# A helical minibinder for bacterial hypoxanthine phosphoribosyltransferase

An arginine set among acidic neighbors marks this site on bacterial hypoxanthine phosphoribosyltransferase. Elsewhere the site offers several phenylalanines and both ends of the target chain.

Target sequence: MAGYQLSERISPDQLSKCVDHLAERINRDYKGKNLVLIGILKGAFIFMADLARRLDLPVKLDFVRLASYGDKTQTCGNVRITKDVELPLQGSHVLVVEDIVDSGVTLKWLLDHVSKLCPESVKVCALLDKLERREVEVPIDYVGMTVANAFLVGYGLDFSENHRNLPAIYEVVFDTTVSG

The minibinder has 74 residues and lays two helices against this surface.

Starting binder sequence: SPKYTAEELREMMAIVREMLEDNSARLERAQAEAARRDTRPVQRRIEYFQENIRKLSAFLARLAQQLAEVLRNQ

Modelled complex:
Amino acid sequence: MAGYQLSERISPDQLSKCVDHLAERINRDYKGKNLVLIGILKGAFIFMADLARRLDLPVKLDFVRLASYGDKTQTCGNVRITKDVELPLQGSHVLVVEDIVDSGVTLKWLLDHVSKLCPESVKVCALLDKLERREVEVPIDYVGMTVANAFLVGYGLDFSENHRNLPAIYEVVFDTTVSG
Amino acid sequence: SPKYTAEELREMMAIVREMLEDNSARLERAQAEAARRDTRPVQRRIEYFQENIRKLSAFLARLAQQLAEVLRNQ
């Protein structure tokens, strides 16, 4: 039977400790500031929920959902918003929350978009960074872990909308055997 | 019963095809960059995309074989 297997790469305990460390830094850096978290649907929702519940300062939450379209031969690509920010951002400190960054194309587009909404600051928190897959320069201010080239699921990450609810992050090991 | 239905296999195949298209476009861009300025990070990206394409192509072929098997048993 053609399929794939899941190999655990980041345990629930490792994830919890990672989110604790990120929250600790964010609590220090945003003390006394009006913070808005903007999560990128759907992948970031679990990470953002865990992160938000560890923050001990006033925080507002919002989401965006993005899709890519058009000519993929260009590095910057084309991005369309299917659900945009609903909160006013003027004067707020914005932290964009992403599950995983690899090329940086979508993230760069979103940062430019958010900047036009006149926030006091815009920064990025990414749970996972595929730094060696980066094609577009983009600042990531809070990085949970740098990860190698692997297809990952769990903790919000999916394959065909499956596995998002797994408590760990797994590498997908594809069955590459072809019967003859 | 088979582990995956025909519809589930078609959905997985569509996603894998999209992943192949993305990796192929990224490989093309990395190769063009290497032609202008060949650096270790660029060569590493080329290797990553080539390996991804190899793995995804093999998996797509496996999914297609499984789909054909499921359809024969209907």

All structures here are predicted, and each effect comes from comparing computed assessments of the interface, with nothing measured. Every design makes replacements in the reference, the best binder so far, which at first is the starting sequence.

## The target's chain ends and lysine loop

What does R62E do on the binder's second helix?

Prediction: The modelled interface deteriorates sharply. In the reference, binder R62 forms a salt bridge with target D175 and a hydrogen bond with target S179. The new design has no reliable placement, so its contacts cannot be read, but a glutamate would plausibly be repelled by D175.

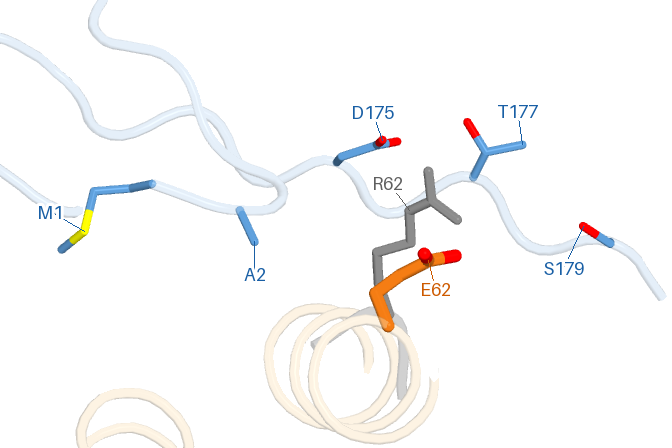
R62E with target M1, A2, D175, T177 and S179, showing the old side chain in gray, the new one in orange and target residues in blue. These views use one predicted model apiece and draw its polar contacts as dashes; only those that persist from model to model count as bonds in the text.

How does E18H, on the first helix, fare?

Prediction: The modelled interface improves, and this design becomes the reference. Both the old glutamate and the new histidine only graze target K72, so the contacts do not explain the gain.

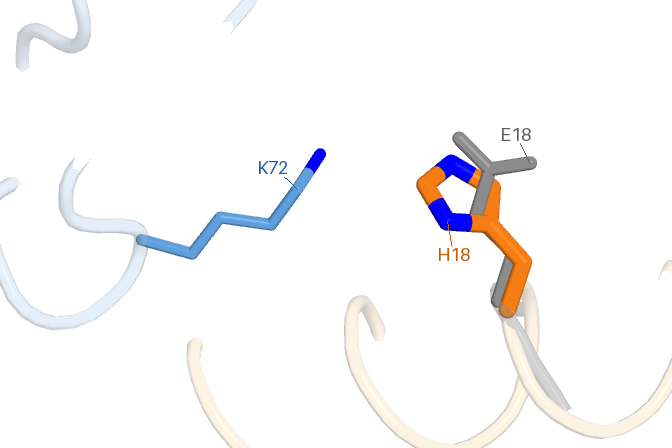
E18H beside target K72.

What follows when F59Y adds a hydroxyl to a ring on the second helix?

Prediction: The modelled interface deteriorates. Binder F59 rests against target G3 and F174. Tyrosine keeps those contacts and adds packing and a backbone hydrogen bond at target A2, while binder Y4 gains contact with target M1. The cost of partly burying a polar group may outweigh these additions.

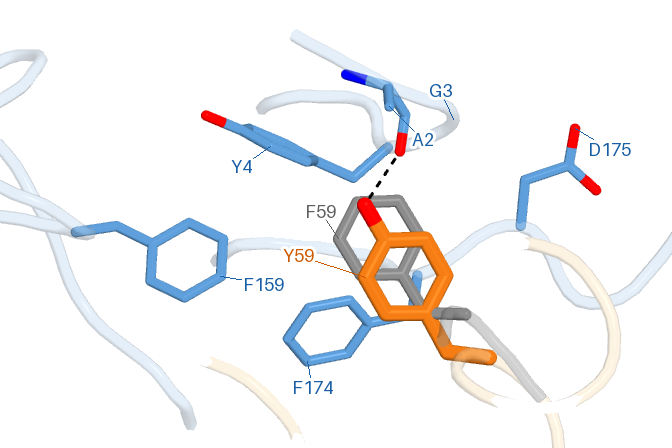
F59Y among target A2, G3, F159 and F174.

How does the second helix respond to R62P?

Prediction: There is a large deterioration in the modelled interface. The arginine that pairs with target D175 is gone, and the binder's position becomes uncertain. Proline lacks the backbone hydrogen that helices use for bonding, so it may also distort this stretch.

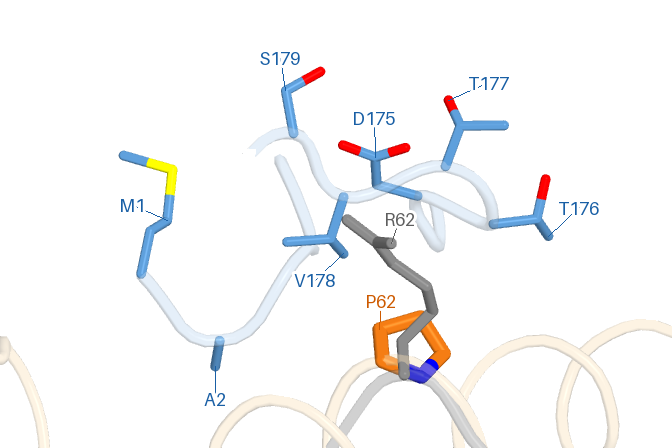
R62P with target M1, A2 and D175 through S179.

What happens when H18M on the first helix accompanies F59I on the second?

Prediction: The modelled interface deteriorates markedly. Binder H18 only brushes target K72, whereas binder F59 lies against target G3 and F174. With both replaced, no dependable complex emerges. A branched isoleucine may be a poor substitute for the flat ring, though the two effects cannot be separated.

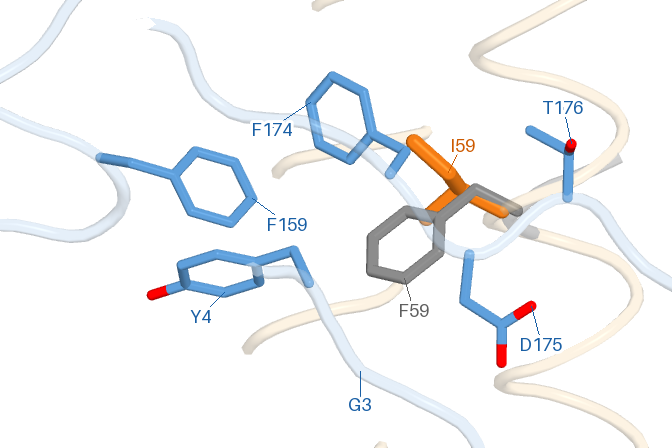
F59I laid onto the reference pose, with target G3, Y4, F159 and F174.

## The aromatic patch and the acidic cluster

What comes of placing a ring on the first helix with M19F?

Prediction: The modelled interface deteriorates substantially. Binder M19 touches both F151 and F159 of the target, but phenylalanine retains only F159. New contacts from binder M12 to target M1 and binder F49 to target R133 do not compensate. Flexible methionine probably fits between the target's rings more easily than a rigid side chain does.

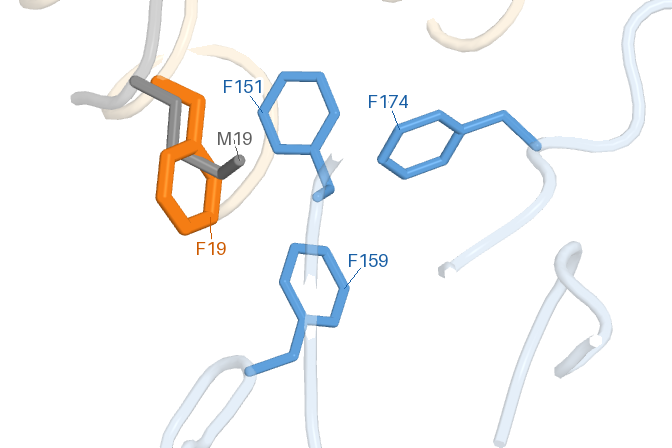
M19F with target F151, F159 and F174.

What is the effect of reversing a charge on the first helix with R26E?

Prediction: The modelled interface deteriorates severely. Binder R26 forms salt bridges with target D102 and E135, lies against S103 and hydrogen bonds to the backbone of R133, the arginine among the acids. The glutamate design cannot be placed with confidence, likely because it brings negative charge to an already acidic cluster.

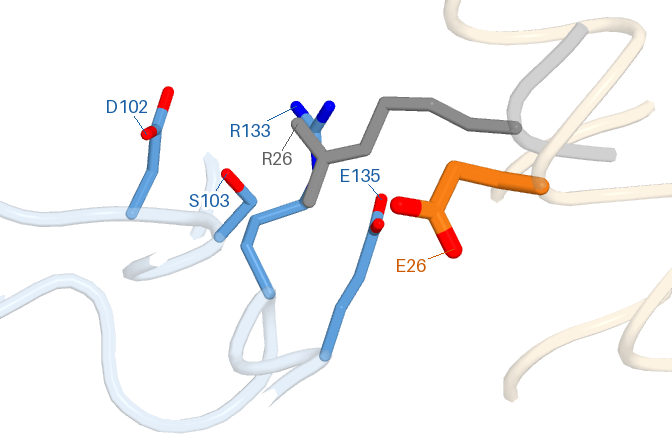
R26E among target D102, S103, R133 and E135.

How does the neutral replacement R44Q fare on the second helix?

Prediction: Here the modelled interface deteriorates greatly. Binder R44 lies along target E132 and forms a salt bridge with it, while the glutamine design has no trustworthy pose. Glutamine can still donate hydrogen bonds, which suggests that arginine's charge or reach is what matters.

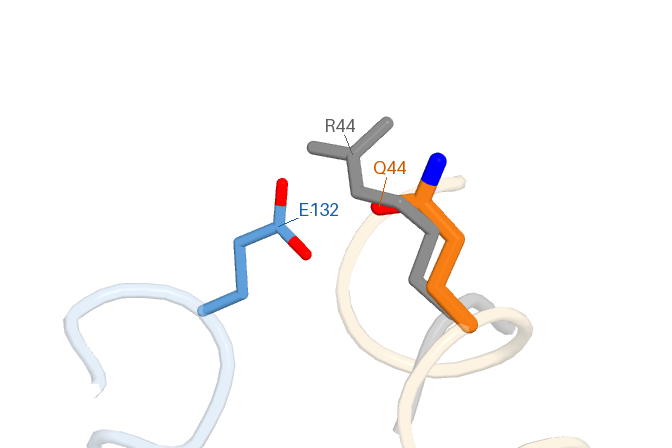
R44Q beside target E132.

## The target's tail and nearby rings

What does Q65F do toward the end of the second helix?

Prediction: The modelled interface is essentially unchanged, and the reference keeps its glutamine. Binder Q65 makes only glancing contact with target V178, and phenylalanine finds no lasting partner. A hydrophobic group presumably adds little without a surface to cover.

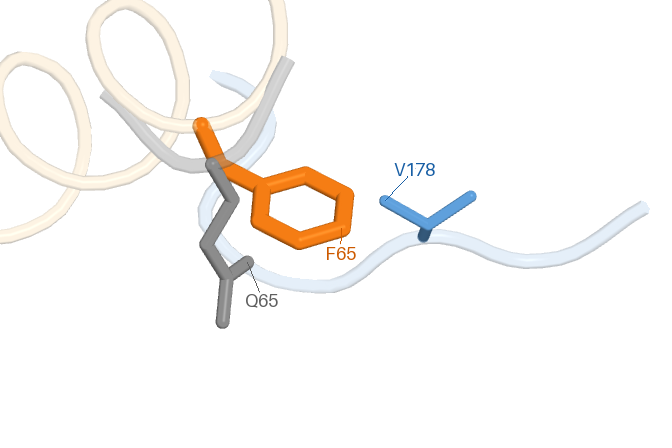
Q65F near target V178.

What results from changing both helices with M19F and R44N?

Prediction: The modelled interface deteriorates heavily. In the reference, binder M19 meets target F151 and F159, and binder R44 pairs with target E132. The new pose is too uncertain to interpret. M19F is already unfavorable alone, and a short, neutral asparagine may add to the loss.

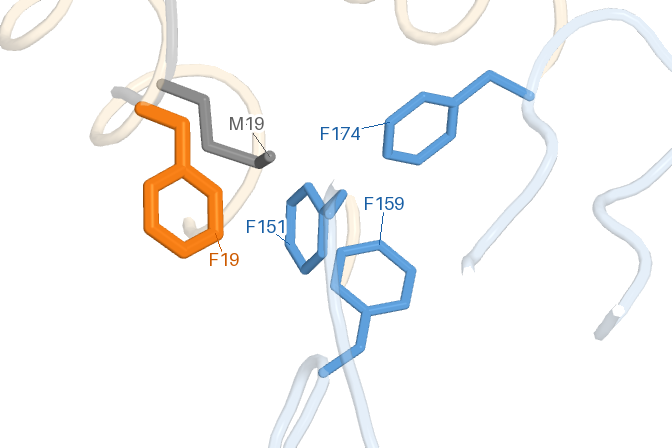
M19F alongside target F151, F159 and F174.

What if F59D exchanges a ring on the second helix for an acid?

Prediction: A steep deterioration of the modelled interface follows. The ring that covers target G3 and F174 is removed, and the binder has no convincing placement. Aspartate is small and costly to bury. Together with the tyrosine result, this suggests a preference for a nonpolar ring.

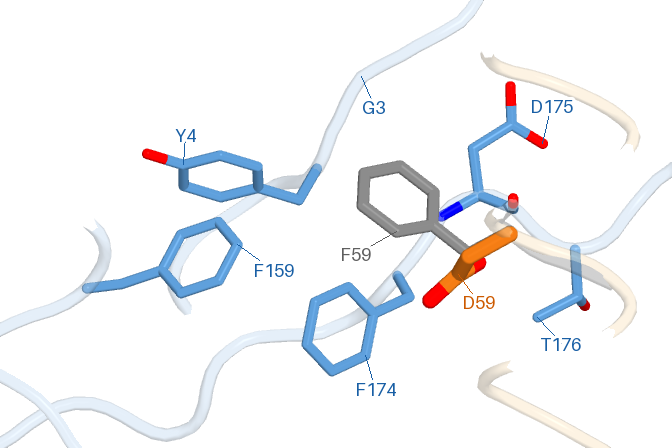
F59D laid onto the reference pose, with target G3, F159, F174 and D175.

## Along the binder's second helix

What does shortening a polar side chain with N52S do?

Prediction: The modelled interface deteriorates strongly. Binder N52 hydrogen bonds to target N149 and leans on target F151. Serine bonds to both N149 and R133 of the target but gives up F151. Binder F49 gains contact with target R133, while binder M19 loses target F159. Packing against the aromatic patch appears to matter more than the added hydrogen bond.

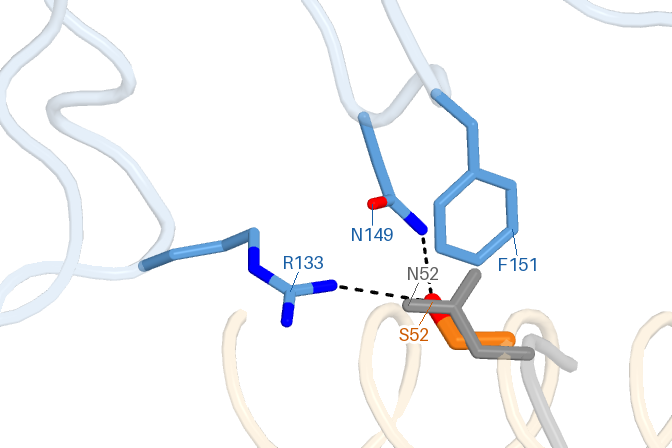
N52S with target R133, N149 and F151.

How does R45N compare with the reference?

Prediction: The modelled interface deteriorates. Binder R45 rests on target R133, whereas asparagine hydrogen bonds to it. Binder K55 gains contact with target T176, and binder R26 no longer sits close to the like charge of R133. However, binder Y48 loses its hydrogen bond and packing with target E132, which may outweigh those changes.

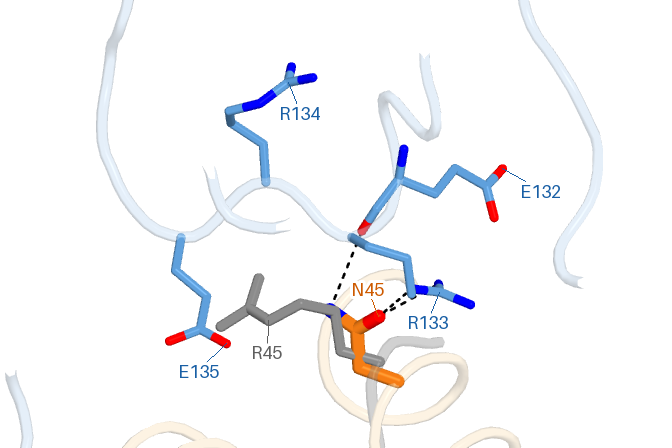
R45N beside target E132, R133, R134 and E135.

What happens when N52L and Q66L turn two amides into leucines?

Prediction: With this pair, the modelled interface deteriorates. Binder N52 hydrogen bonds to target N149 and binder Q66 to the backbone of target A2, but neither leucine holds a steady contact. Among other shifts, binder Y48 trades target E132 for a hydrogen bond to R133, and binder L56 loses target F151. Leucine's side chain cannot hydrogen bond, a plausible cause, although neither replacement is tested alone.

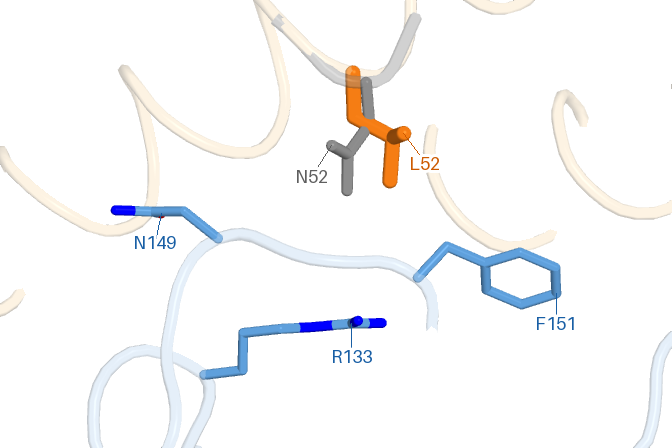
N52L with target R133, N149 and F151.

What is the result of combining Y48I with R62N?

Prediction: The modelled interface improves, and both replacements join E18H in the reference. Binder I48 gives up tyrosine's hydrogen bond to target E132, but still lies against E132 and N149 and now also meets R133. Binder N62 loses arginine's salt bridge to target D175 while staying in contact, and hydrogen bonds to the side chain and backbone of target T177. Binder Q65 also engages target S179.

The shorter asparagine may let the target's tail settle closer, and isoleucine may suit the nonpolar stems of the target's charged side chains. Either or both could account for the gain.

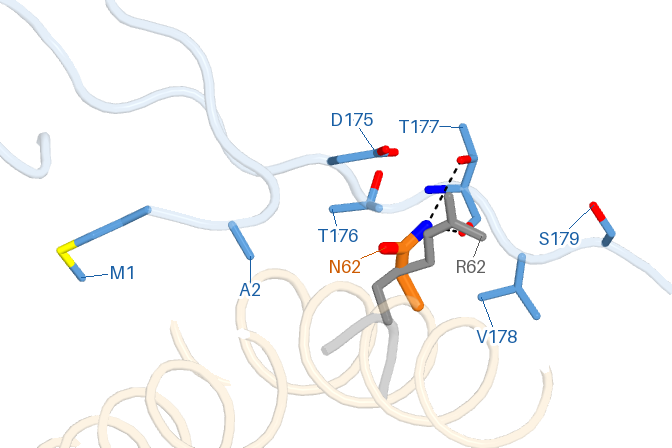
R62N with target M1, A2 and D175 through S179.

What follows when K55I exchanges a charged side chain for a branched, nonpolar one?

Prediction: The modelled interface improves, making this design the reference. Lysine and isoleucine both sit against target F174, and elsewhere binder R29 loses a hydrogen bond to target T75. The contacts alone do not explain the gain, though isoleucine may offer the ring a better hydrophobic partner.

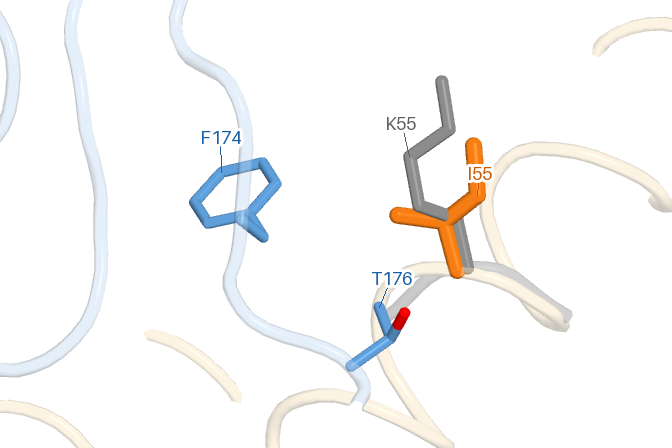
K55I beside target F174 and T176.

## The whole interface

The best design overall carries E18H, Y48I, K55I and R62N. Its modelled interface improves greatly on that of the starting binder and is predicted with confidence.

Final binder sequence: SPKYTAEELREMMAIVRHMLEDNSARLERAQAEAARRDTRPVQRRIEIFQENIRILSAFLANLAQQLAEVLRNQ

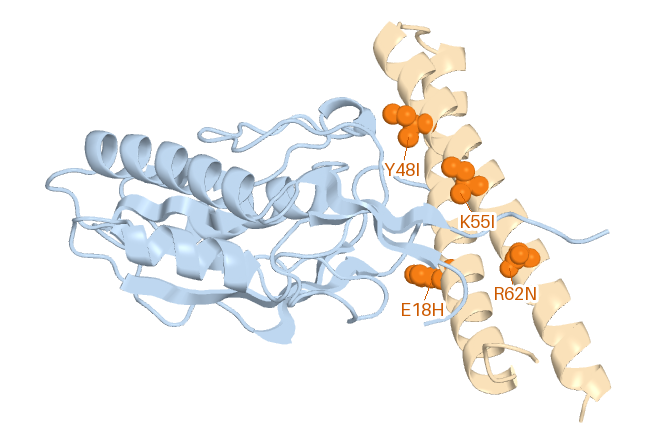
The final complex, with the target in pale blue, the binder in pale orange and side chains that differ from the start as orange spheres.

Around target R133, the predictions favor binder arginines that reach the neighboring acids: R26 for target D102 and E135, and R44 for target E132. They also prefer arginine to asparagine at binder position 45.

On the aromatic patch, they favor well-fitted nonpolar side chains: flexible binder M19 against target F151 and F159, and binder I55 and F59 against target F174. Between these regions, binder N52 supplies an amide that both bonds to target N149 and touches F151. Binder I48 and N62 are favored as a pair, the first packing by target R133 and the second bonding to the tail. Binder H18 is favored for no evident structural reason.

The predictions argue against acids at binder positions 26, 59 and 62, proline at 62, a neutral amide at 44, phenylalanine at 19, serine at 52 and tyrosine at 59. Those last two replacements both add hydrogen bonds, so a new bond alone is no reason to expect tighter binding.